Nanobody variants against TIM50

The target was the FCP1 homology domain of mitochondrial import inner membrane translocase subunit TIM50 from Gibberella zeae.

Target sequence: TFERPYTLCLSLDDLLIHSEWTREHGWRIAKRPGVDYFIRYLSQYYELVLFTTTPYATGEPVMRKLDPFRLILWPLYREATKFEDGEIVKDLSYLNRDLSKVIIIDTKAKHVRNQPDNAIILDPWKGDKDDKNLVNLIPFLEYI

Starting nanobody, numbered sequentially: EVQLVESGGGLVQAGGSLRLSCVASGITVSKTFLAWYRQPPGNERDWVATIWRKRIAYADSVKGRFTVSRDNAKNTLYLQMNSLEPEDTATYYCWDNKHNIWGQGTLVTVSS

All structures and binding effects reported here were predicted by computation, not measured.

What the Ala57Gly variant did to predicted binding, relative to the starting nanobody, was improve it greatly. In CDR2, Ala57 had rested against target Phe140, whereas glycine only grazed Phe140 and Tyr143. Binder Arg53 gained contact with target Asp117, and binder Asp60 left target Tyr143. Removing the methyl group may have let CDR2 settle more favorably. This variant became the parent sequence, the base for further replacements.

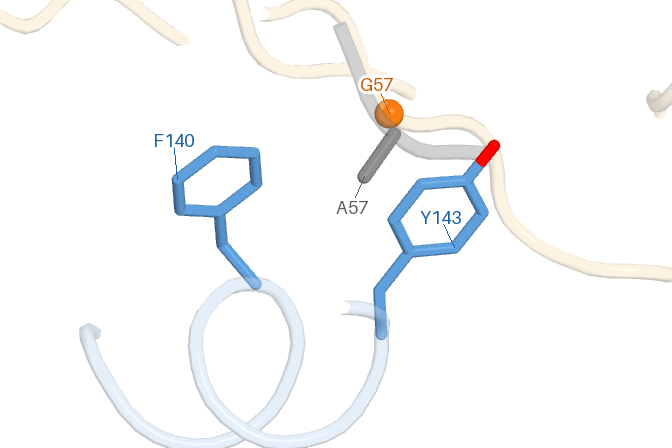
Ala57Gly beside target Phe140 and Tyr143, with the old side chain gray, the new residue orange and target residues blue. Each close-up shows one of several predicted models, with close polar atoms joined by dashes; a bond that most other predictions lack is treated as absent in the text.

When Lys98Tyr was introduced into the parent sequence, modelled binding declined sharply. In CDR3, Lys98 had lain against target Ile121 and Leu122 and held Asp123 through a salt bridge and a backbone hydrogen bond. Tyrosine reached toward target Ala109, Val112 and Pro116 in a shifted pose, while framework Tyr37 and Trp47 lost contacts with target Asn136, Pro139 and Phe140. Those losses probably outweighed the gains, and the replacement was dropped.

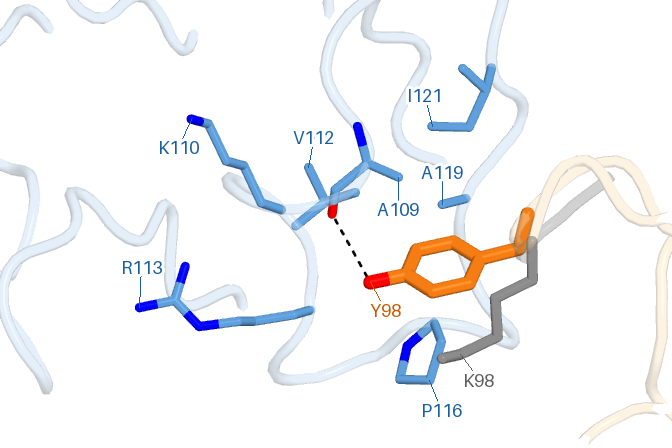
Lys98Tyr near target Ala109, Val112, Pro116 and Ile121, with the old binder overlaid on the new pose.

Incorporating Ile56Met reduced predicted affinity. Either side chain at this CDR2 position only skimmed target Phe140 and Tyr143, so the contacts did not explain the decline. Ile56 stayed.

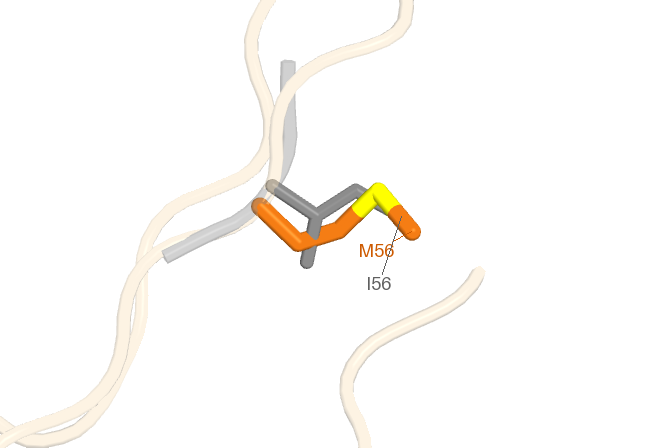
Ile56Met, with no target residue close enough to draw.

The Phe33Glu variant greatly weakened computed binding relative to the parent sequence. In CDR1, Phe33 had covered target Ile120, Leu137 and Phe140; with glutamate, the nanobody could not be placed reliably. A charged group was presumably costly against this hydrophobic patch, and Phe33 was kept.

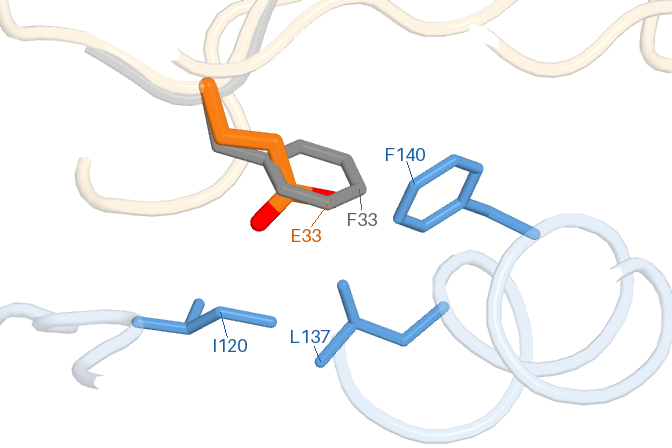
Phe33Glu overlaid on the earlier pose, with target Ile120, Leu137 and Phe140.

When Arg53His + Tyr58Ser + Asn97Gly entered the parent sequence, predicted binding improved. In CDR2, His53 stayed against target Asp117 without arginine's salt bridge, and hydrogen bonded to the backbone of Ala119 instead of Pro116. Binder position 58 remained marginal to target Tyr143. In CDR3, Gly97 kept its backbone bond to target Asn133 but shed asparagine's side-chain contacts. No single replacement could be credited, and all three were carried forward.

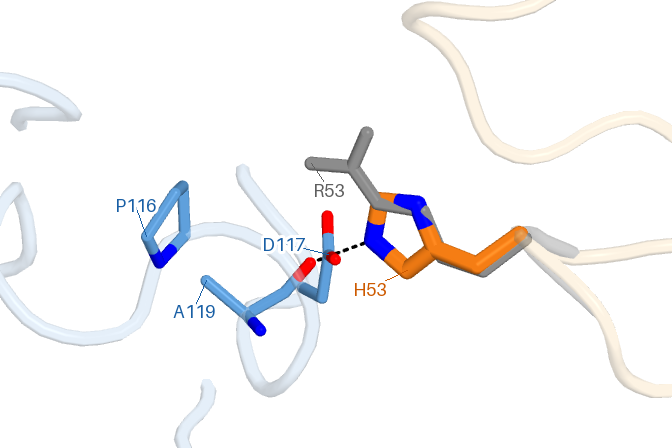
Arg53His with target Pro116, Asp117 and Ala119.

Incorporating Phe33Trp + Thr50Ser + Ile56Val cut expected affinity severely, and the set was discarded. Binder Phe33 and CDR2 Thr50 had both pressed on target Phe140, with binder Ile56 at the margin. The variant had no dependable pose, possibly because the fit around that ring was disturbed.

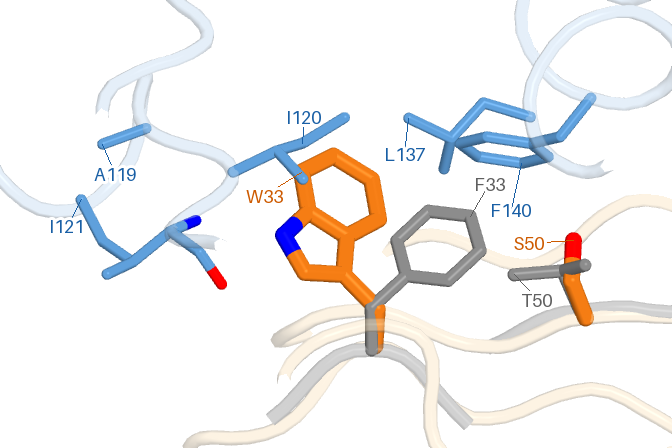
Phe33Trp + Thr50Ser overlaid on the earlier pose, near target Ile120, Leu137 and Phe140.

What Phe33Thr + Ser58Asp + Lys98Phe did to modelled binding was reduce it greatly. The variant removed the ring facing the target's hydrophobic patch and the charge paired with target Asp123, and added an acid near Tyr143. Its placement was uncertain and the causes inseparable, and the parent sequence stood.

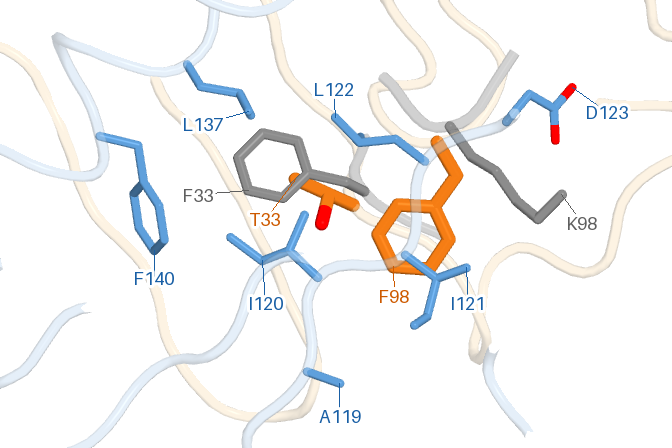
Lys98Phe + Phe33Thr overlaid on the earlier pose, near target Ile120, Ile121, Asp123 and Phe140.

When Phe33Glu was introduced into the updated parent sequence, predicted binding again fell steeply. This time a pose emerged, with glutamate scarcely reaching target Ile120, Leu137 and Phe140, which supported lost hydrophobic packing as the cause. Binder His99 gained contact with target Asp123, while binder Trp95 left target Asn133. Phe33 stayed.

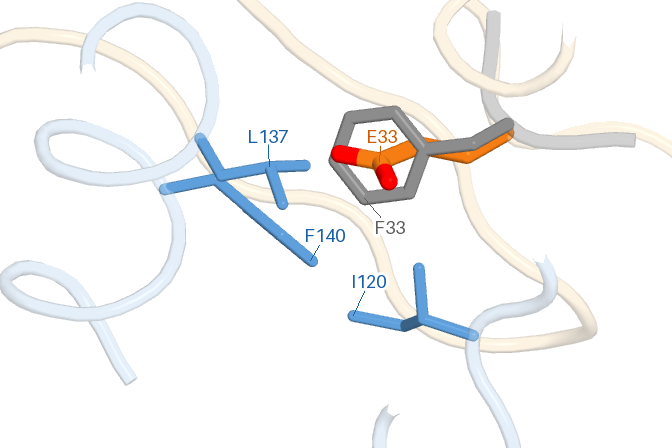
Phe33Glu with target Ile120, Leu137 and Phe140.

Incorporating Thr50Val + Trp52Gln + Lys98Arg greatly lowered computed affinity and left no trustworthy pose. In CDR2, Trp52 had spanned target Ile103, Asn118, Ala119, Ile120 and Phe140 and hydrogen bonded to the Ala119 backbone. Glutamine probably could not cover that surface, though the two milder replacements may also have contributed. None was retained.

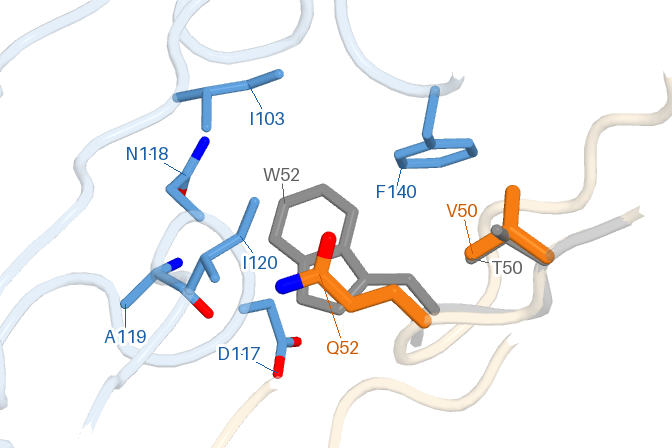
Trp52Gln + Thr50Val overlaid on the earlier pose, near target Ile103, Ala119, Ile120 and Phe140.

The Lys98Tyr variant, made from the current parent sequence, improved predicted binding. Tyrosine gave up the salt bridge to target Asp123 but preserved the backbone bond, lay against Ile120 and Ile121, and hydrogen bonded to the Ala119 backbone. Binder His99 also met target Asp123. Unlike the earlier attempt, the framework contacts survived, suggesting that the intervening replacements at binder positions 53, 58 and 97 had, as a set, let the ring fit without moving the nanobody. Tyr98 joined the parent sequence.

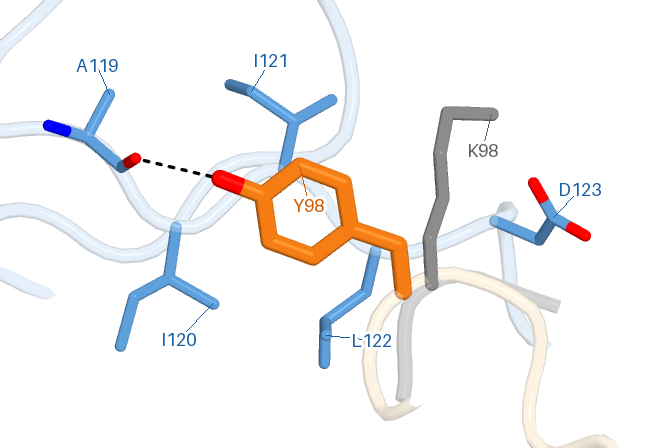
Lys98Tyr with target Ala119, Ile120, Ile121 and Asp123.

When Phe33Trp was introduced alone, modelled binding declined sharply, and no reliable complex emerged. The space against target Ile120, Leu137 and Phe140 apparently suited phenylalanine's size as well as its hydrophobicity, leaving too little room for an indole. Phe33 was kept.

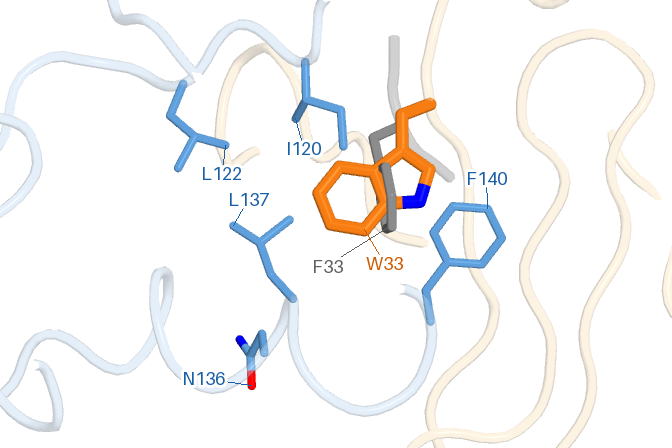
Phe33Trp with target Ile120, Leu137 and Phe140.

Incorporating Thr50Gly + Gly57Thr + Ser58Tyr greatly reduced expected affinity. Binder Thr57 engaged target Phe140, Tyr143 and Ile144, and binder Arg55 also reached Ile144. However, binder Gly50 nearly lost target Phe140, binder Phe33 left target Ile120, and binder Trp95 left target Asn133; position 58 stayed peripheral. The added contacts may have come at the expense of central packing. The set was dropped.

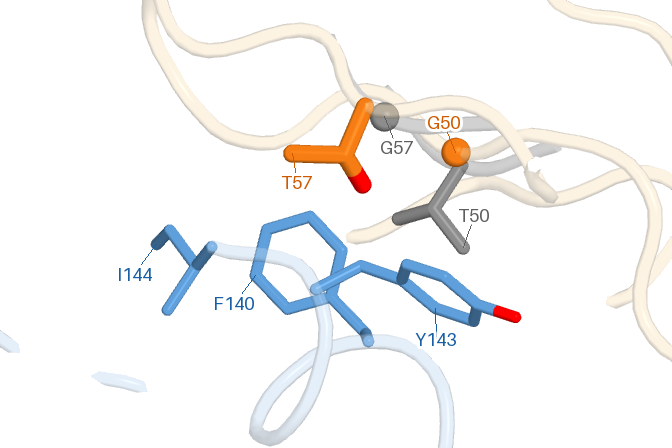
Gly57Thr + Thr50Gly with target Phe140, Tyr143 and Ile144.

What Arg55Pro did to predicted binding was weaken it severely. In CDR2, Arg55 had hydrogen bonded to target Tyr6 and the Ser100 backbone. Proline made no lasting contact, and the nanobody adopted a different pose. Both the missing hydrogen-bond donors and a constrained backbone could have been responsible. Arg55 stayed.

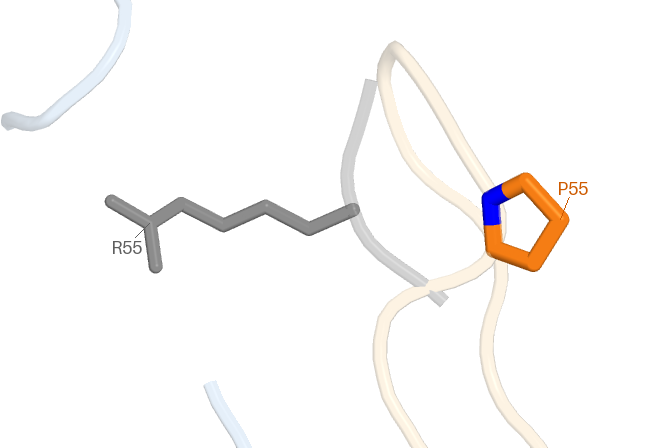
Arg55Pro with the old binder overlaid on the new pose and no target residue close enough to draw.

When Thr28Asp + Ser58Tyr + Tyr98Asp was introduced, computed binding fell steeply. Binder position 28 in CDR1 made no stable contact either way, and position 58 still only brushed target Tyr143. Binder Asp98 retained target Ile121 and the Asp123 backbone bond but lost Ile120 and Ala119. Losing the ring and placing an acid near target Asp123 were plausible causes, although this replacement was not isolated. The parent sequence stood.

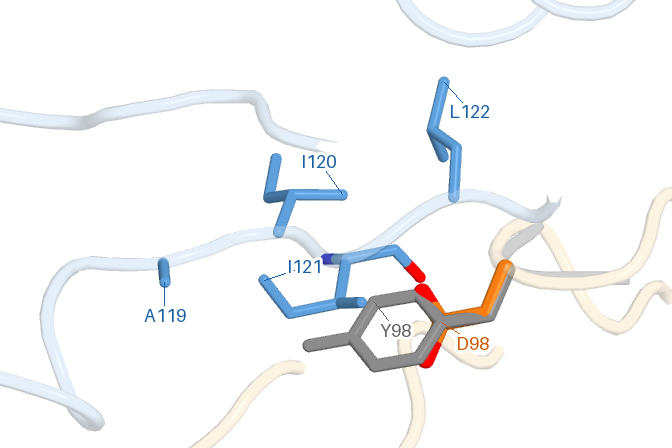
Tyr98Asp with target Ala119, Ile120, Ile121 and Leu122.

Incorporating Thr50Ile + Trp95Phe + Asn100Tyr greatly reduced predicted affinity and left the pose unresolved. In CDR3, Trp95 had covered target Asn133, Asn136 and Leu137, with binder Asn100 also against Asn133. Shrinking one, enlarging the other and adding bulk beside target Phe140 may each have spoiled the fit. None was adopted.

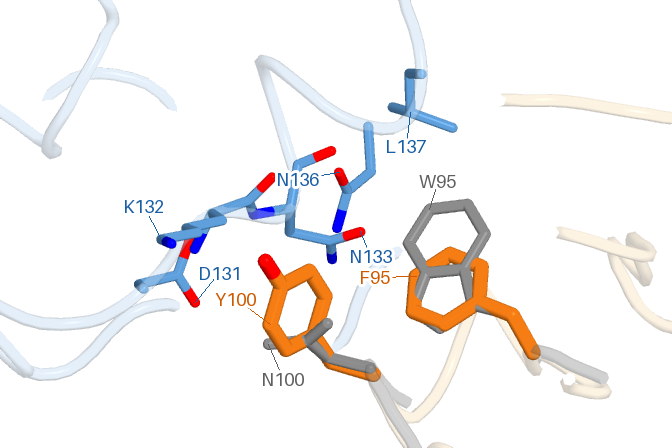
Asn100Tyr + Trp95Phe overlaid on the earlier pose, near target Asn133, Asn136 and Leu137.

The best design overall carried Arg53His + Ala57Gly + Tyr58Ser + Asn97Gly + Lys98Tyr. It was predicted to bind far better than the starting nanobody, with a confidently modelled interface.

Final sequence: EVQLVESGGGLVQAGGSLRLSCVASGITVSKTFLAWYRQPPGNERDWVATIWHKRIGSADSVKGRFTVSRDNAKNTLYLQMNSLEPEDTATYYCWDGYHNIWGQGTLVTVSS

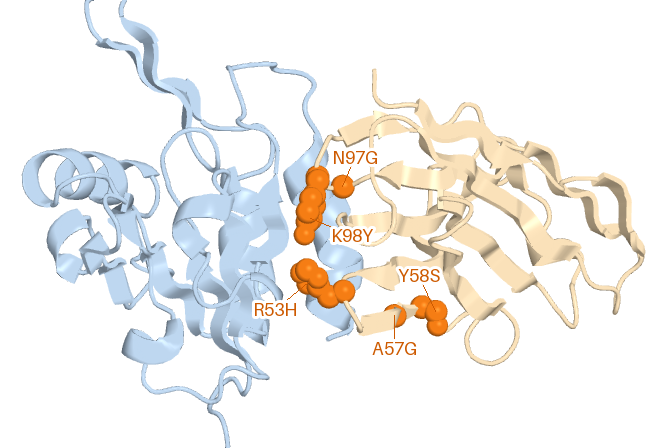
The final complex, with the target pale blue, the binder pale orange and side chains that differ from the start as orange spheres.

The predictions favored closely fitted hydrophobic cover over target Ile120, Leu137 and Phe140, supplied by binder Phe33, Trp52 and Trp95 with Thr50 and framework Trp47 alongside. Around that core they favored hydrogen bonds to the target backbone from binder Tyr37, Trp52, His53, Arg55 and Tyr98. Glycine was preferred at binder position 57, and tyrosine at 98 only once His53, Ser58 and Gly97 were present. They disfavored an acid or a larger ring at 33, proline at 55 and methionine at 56. Shrinking Trp52 or Trp95, replacing Thr50 and placing an acid at 98 also looked unfavorable, though only combined variants tested these changes.